The surface that this nanobody covers is a patch of strands and loops on an OmpR/PhoB-type domain-containing protein from Bacillales. It is largely hydrophobic, with a tyrosine and an arginine beside the nonpolar side chains.

Target sequence: MYLDKDCYLDVSQEVLVKRGLRIHFSRIQFRILERLAQDICRPVSSEEIIAYAWGPHSLVSKDELYVYINRIRNRLEDNPKKPKYLLSVRGYGYILFQRVKDTDLLKKH

Starting binder sequence: QLQLVESGGGLVQAGGSMRLSCAASRNIDLYELGWHRQAPGKQRELVAKILIKSTTYADSVKGRFTISRDNTKNTVYLQMNSLKVEDTAVYYCAAFSLIGEGYYWGQGTQVTVSS

Residues are numbered sequentially along each chain, without an antibody numbering scheme. All structures and binding outcomes here are computed rather than measured.

In the starting complex, CDR1 places R26 against target K108 and L30 against target P43 and F97. In CDR2, L51 and I52 meet target Y92, and I52 also reaches target P43. In CDR3, F96 lies against target R90, L98 against target V89, and I99 against target L87, V89 and F97. The backbones of binder S97, L98 and G100 hydrogen-bond to target R90. Each variant is built on, and compared with, the best design so far, called the incumbent.

## Variant 1: L30M and I52W

When you put L30M and I52W into the binder, predicted affinity for the target falls sharply. The original side chains both rest on target P43, but the variant has no reliable modelled placement. A bulky tryptophan or a more flexible methionine could spoil that fit, and their effects cannot be separated here.

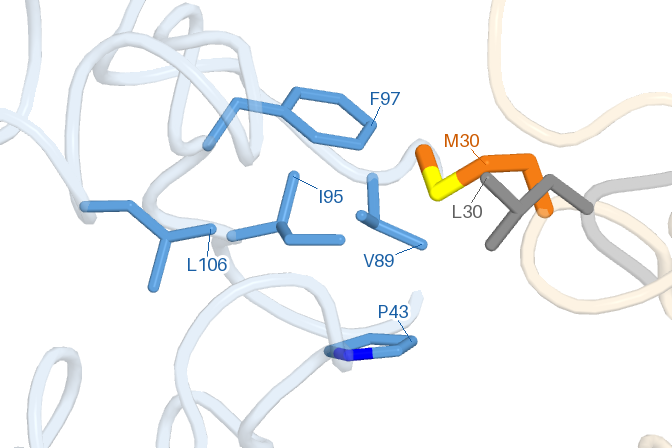
Binder edit L30M near target P43, V89, I95 and F97, with the old side chain gray, the new one orange and target residues blue. These views use one predicted model apiece and draw its polar contacts as dashes; only those that persist from model to model count as bonds in the text.

## Variant 2: F96E

By the model's reckoning, the F96E variant is a stronger binder than the incumbent. Phenylalanine at this CDR3 position lies against target R90. Glutamate keeps that contact and adds a salt bridge, so pairing opposite charges probably explains the gain. F96E is carried forward.

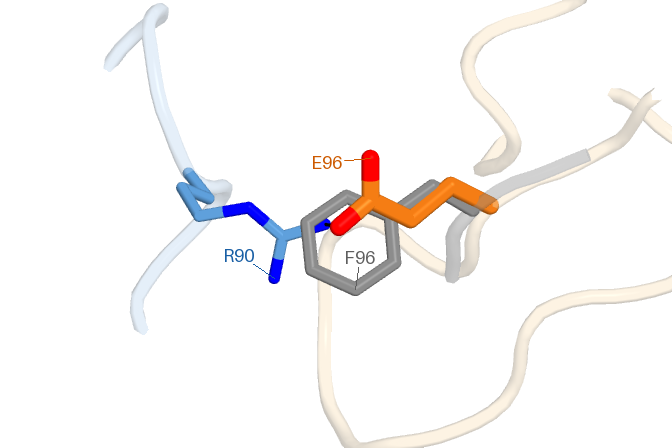
Binder edit F96E beside target R90.

## Variant 3: S97H

S97H is expected to weaken binding. This CDR3 residue bonds to target R90 through its backbone, as histidine still does. Elsewhere, binder G100 gains a backbone hydrogen bond to that arginine, but binder L30 loses target F97 and binder I99 loses target V89. The larger side chain may disturb hydrophobic packing indirectly. Serine stays.

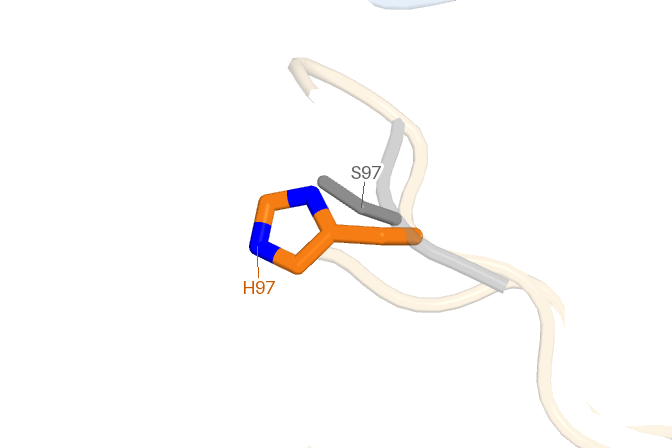
Binder edit S97H, with no target residue close enough to be drawn.

## Variant 4: I52L and I99L

Introduced into the binder, I52L and I99L give a predicted affinity that is severely compromised. Binder I52 normally sits against target P43 and Y92, and binder I99 against target L87, V89 and F97. With leucines, no dependable complex emerges. Leucine matches isoleucine in size but branches differently, which suggests that shape matters at one or both sites.

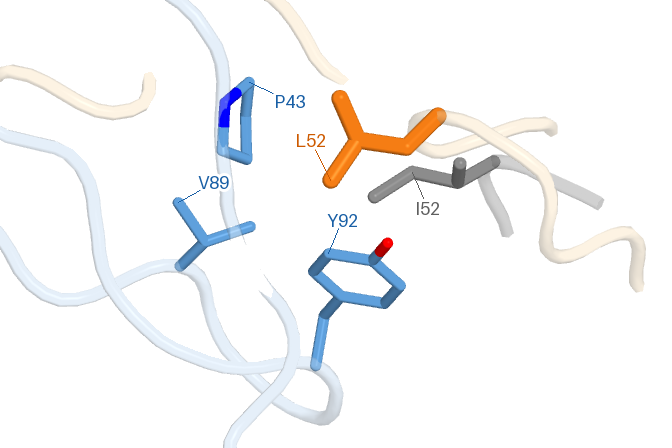
Binder edit I52L near target P43, V89 and Y92.

## Variant 5: I99E

When you put I99E into the binder, computed affinity drops steeply. The isoleucine occupies the nonpolar patch of target L87, V89 and F97, whereas the variant cannot be placed with confidence. A carboxylate there would probably have to shed water without gaining a charged partner.

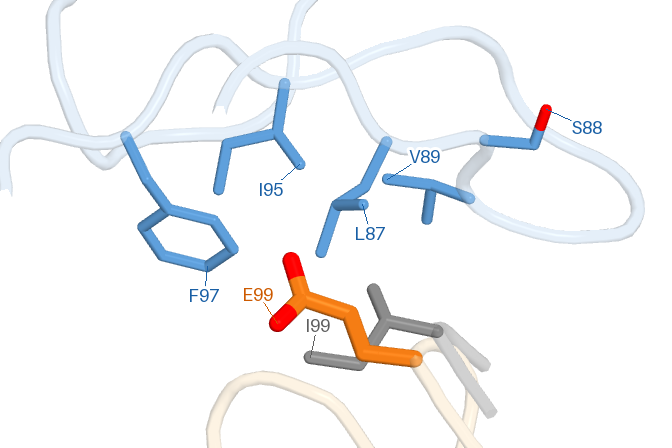
Binder edit I99E, laid onto the earlier design's pose, near target L87, V89, I95 and F97.

## Variant 6: L30W

The model rates the L30W variant a stronger binder than the incumbent. In the incumbent, this CDR1 leucine touches target P43, I95 and F97. Tryptophan keeps I95 and F97 but gives up P43, and binder L51 loses contact with target G91. The broad indole ring may cover its hydrophobic partners more fully, although the contacts alone do not explain the gain. L30W joins F96E in the incumbent.

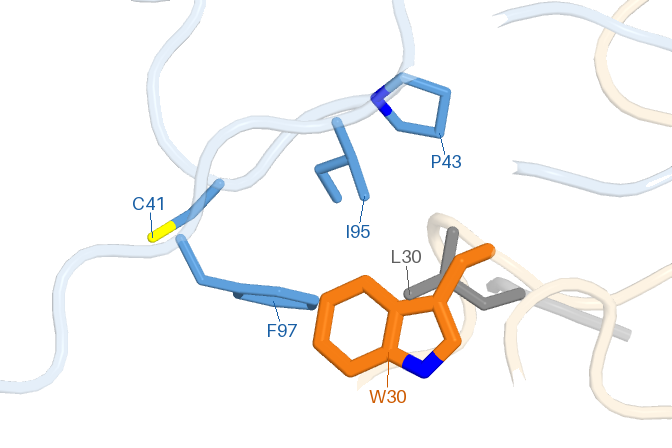
Binder edit L30W near target C41, P43, I95 and F97.

## Variant 7: W30L and L98F

W30L with L98F is expected to weaken binding greatly. The first edit removes the tryptophan from target I95 and F97. The second replaces a CDR3 leucine that rests on target V89 and bonds backbone to backbone with target R90. No trustworthy binding arrangement results. Because variant 2 docks with leucine at position 30 and differs from this one only at 98, the phenylalanine is the likelier cause.

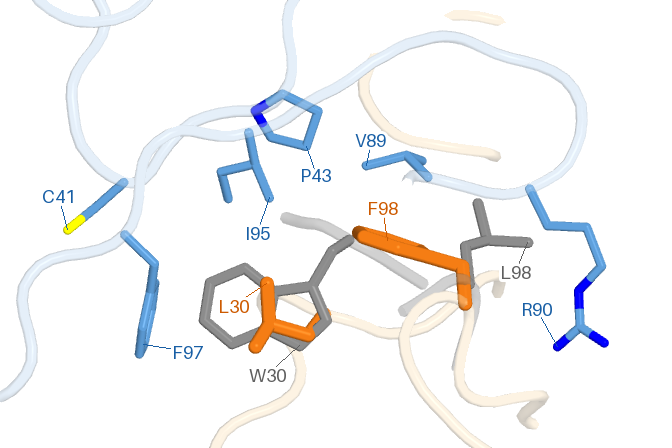
Binder edits W30L and L98F near target P43, V89, R90, I95 and F97.

## Variant 8: L98W and I99K

Introduced together, L98W and I99K give a modelled affinity that is badly compromised. The original pair covers target V89 and its hydrophobic neighbors, but the variant's position on the target is uncertain. Tryptophan may crowd the backbone bond to target R90, and lysine brings charge to a nonpolar patch. Either could be responsible.

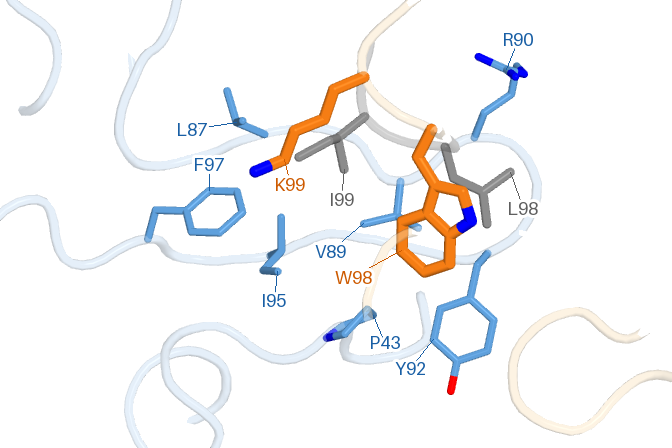
Binder edits L98W and I99K, laid onto the earlier design's pose, near target L87, V89, R90 and F97.

## Variant 9: L98I

When you put L98I into the binder, predicted affinity falls a long way. Leucine's contacts with target V89 and R90 give way to a complex too uncertain to interpret. Isoleucine branches right beside the main chain, where it may hinder the close approach that a backbone hydrogen bond requires.

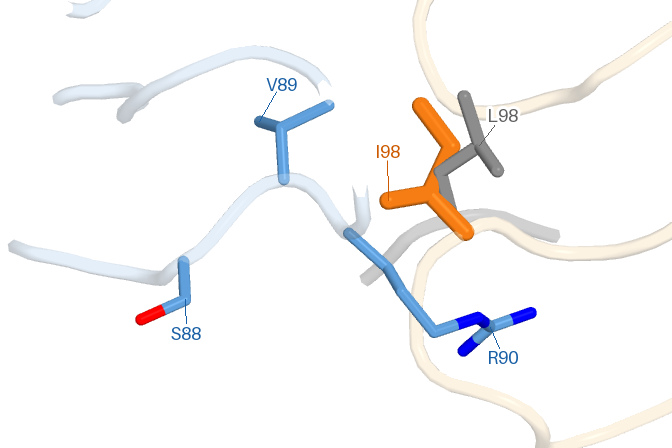
Binder edit L98I, laid onto the earlier design's pose, near target S88, V89 and R90.

## Variant 10: K53V and L98M

By the model's reckoning, the variant with K53V and L98M is a far weaker binder than the incumbent, and it finds no convincing placement. Binder K53, in CDR2, only grazes target Y92, while binder L98 engages target V89 and R90. Suspicion therefore falls on the methionine, though a contribution from K53V cannot be excluded.

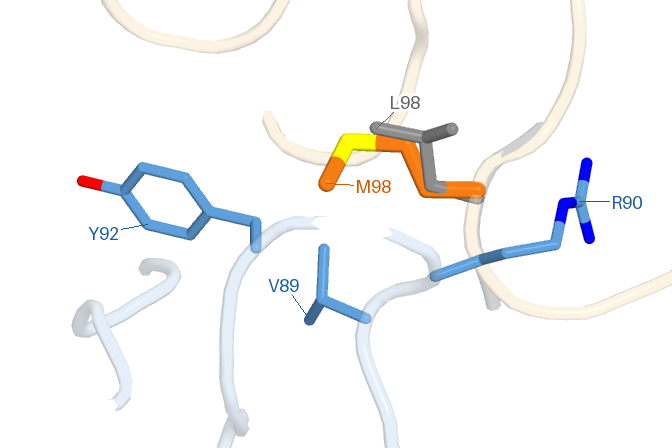
Binder edit L98M, laid onto the earlier design's pose, near target V89, R90 and Y92.

## Variant 11: I52F

I52F is expected to weaken binding severely. Phenylalanine keeps isoleucine's contact with target Y92 but loses target P43, and the binder shifts. Binder W30 leaves target I95 and F97 for target P43, V89 and Y92, while binder L51 comes off that tyrosine. The ring seems too large for the space that isoleucine fills.

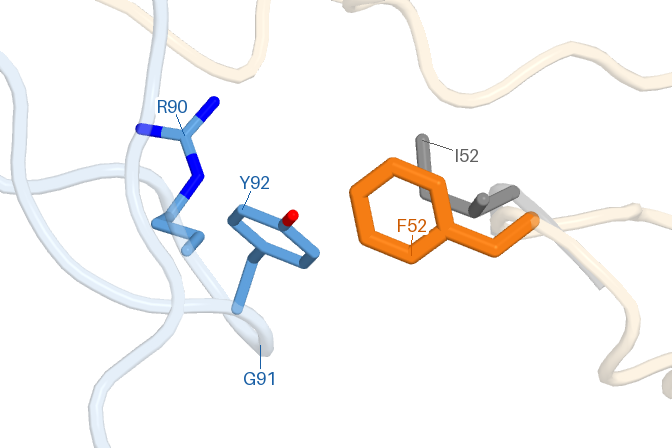
Binder edit I52F, with the old binder laid onto the new pose, near target R90, G91 and Y92.

## Variant 12: S97H

Introduced into a binder that now carries W30, S97H gives a computed affinity that is greatly reduced. In variant 3, histidine preserves serine's backbone bond to target R90, but here the whole complex becomes unreliable. Both results suggest that a small side chain helps CDR3 hold its shape.

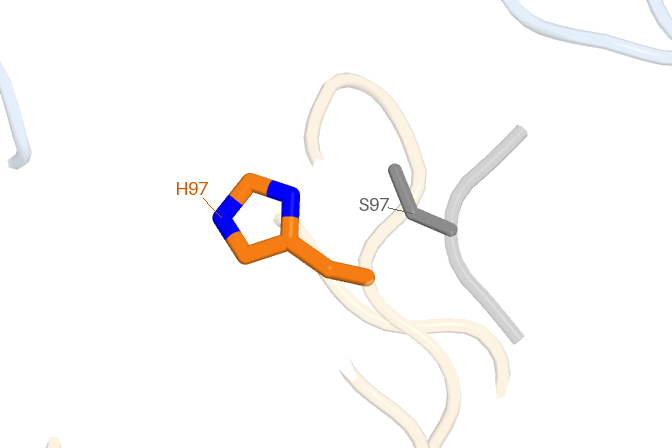
Binder edit S97H, with no target residue near enough to appear.

## Variant 13: I52L

When you put I52L alone into the binder, predicted affinity plunges. Isoleucine spans target P43 and Y92, whereas leucine yields no credible docking. This edit could thus account for variant 4, leaving the separate effect of I99L unknown. Together with I52F, it implies that the site selects for shape as well as hydrophobicity.

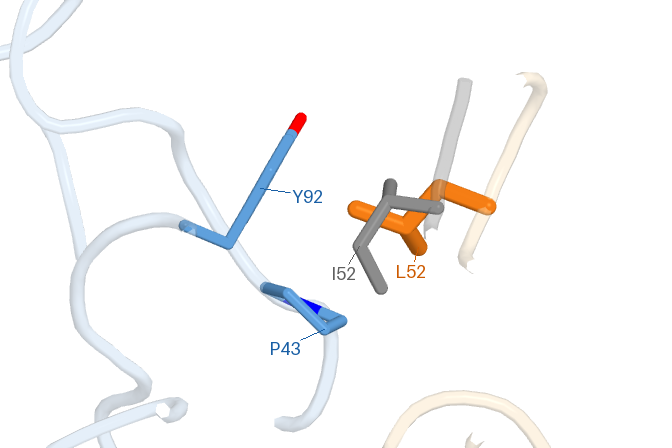
Binder edit I52L beside target P43 and Y92.

## Variant 14: L51V

In the model's estimate, the L51V variant is a weaker binder than the incumbent. This CDR2 leucine leans on target Y92, while valine makes no lasting contact with the target. Shorter by one carbon, it probably cannot reach the ring, and leucine is retained.

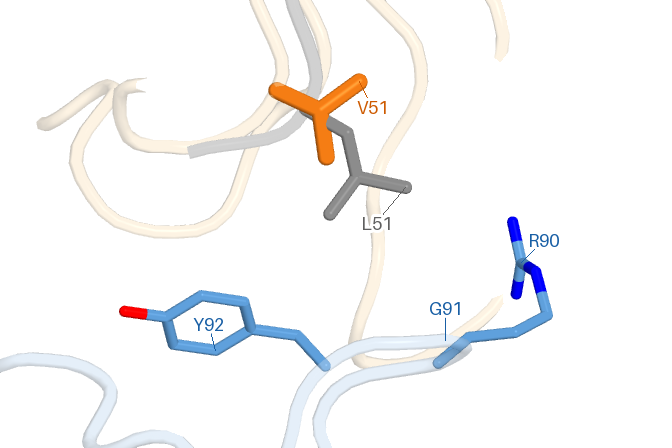
Binder edit L51V near target R90, G91 and Y92.

## Variant 15: D29N

D29N is expected to make binding much weaker. Aspartate and asparagine at this CDR1 position both just brush target C41, R42 and P43, yet binder S97 loses its backbone bond to target R90. Removing a negative charge near target R42 may cost some attraction, but the local contacts do not explain so large an effect.

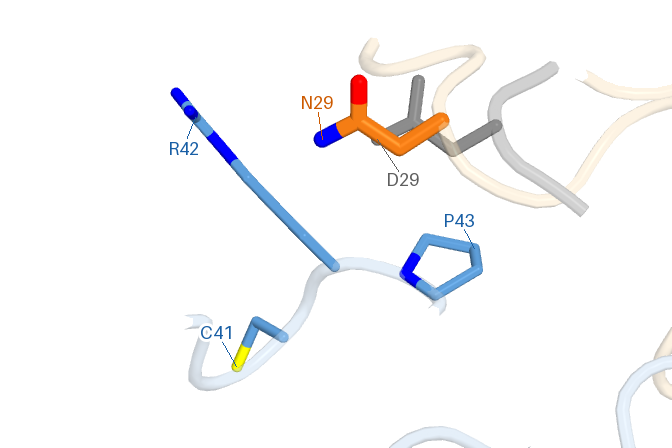
Binder edit D29N near target C41, R42 and P43.

## Variant 16: T55P and Y103K

Introduced into the binder, T55P and Y103K give a predicted affinity that is improved. Neither position 55 in CDR2 nor position 103 in CDR3 touches the target consistently, before or after, so contacts offer no explanation. Proline might stiffen its loop, but neither edit can be credited alone. Both are carried forward.

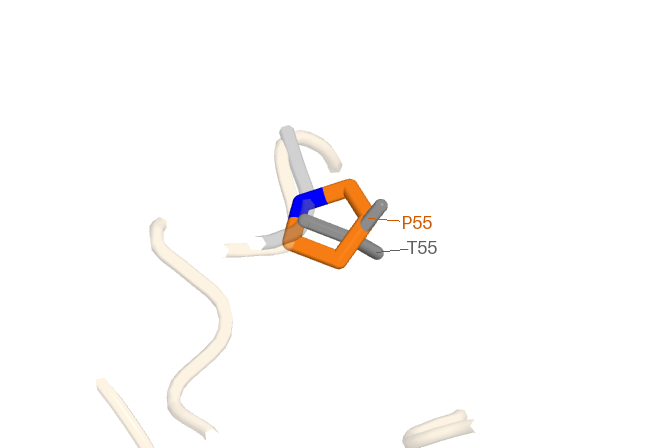
Binder edit T55P, with no target residue close enough to be shown.

## Variant 17: E96R

When you put E96R into the binder, modelled affinity for the target falls. Glutamate's salt bridge with target R90 is replaced by a positive charge close to that arginine. Lost attraction and added repulsion are the likely causes, in agreement with variant 2. Glutamate stays.

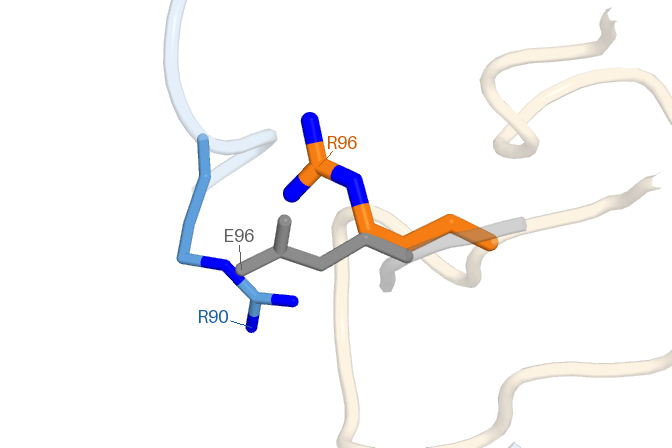
Binder edit E96R beside target R90.

## The final design

The best design overall is variant 16, which carries L30W, T55P, F96E and Y103K. Its interface is modelled with confidence, and it is predicted to bind far better than the starting nanobody.

Final binder sequence: QLQLVESGGGLVQAGGSMRLSCAASRNIDWYELGWHRQAPGKQRELVAKILIKSPTYADSVKGRFTISRDNTKNTVYLQMNSLKVEDTAVYYCAAESLIGEGKYWGQGTQVTVSS

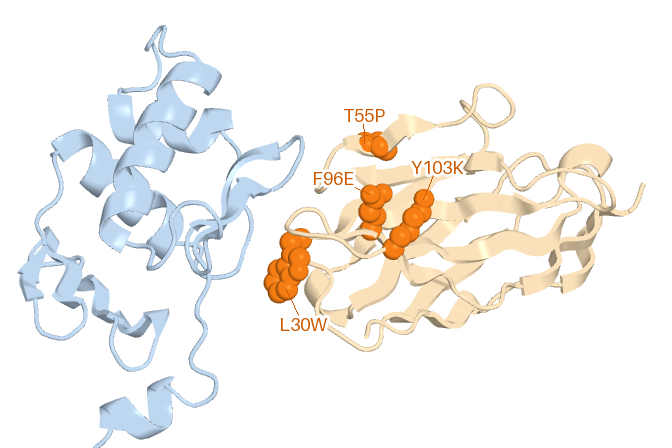
The whole final complex, with the target pale blue, the binder pale orange and side chains that differ from the start as orange spheres.

Against this target, the predictions favor closely fitted hydrophobic side chains next to a polar grip on target R90. That grip comes from an acidic side chain at binder position 96 and the backbones of binder S97, L98 and G100, with serine preferred to histidine at 97. The same loop supplies leucine at 98 for target V89 and isoleucine at 99 for target L87 and V89.

In CDR2, the predictions favor isoleucine at 52 against target P43 and Y92, and the reach of leucine at 51 for target G91 and Y92. In CDR1, they favor a large aromatic residue at 30 over target I95 and F97, and aspartate at 29. Binder P55 and K103 are favored as a pair, for reasons that remain unclear.

The changes to avoid in the binder are positive charge at 96, charge in the hydrophobic patch at 99, loss of the acid at 29, a shorter side chain at 51, and added bulk at 52, 97 or 98. At 52 and 98, even an exchange between leucine and isoleucine is predicted to cost much of the binding.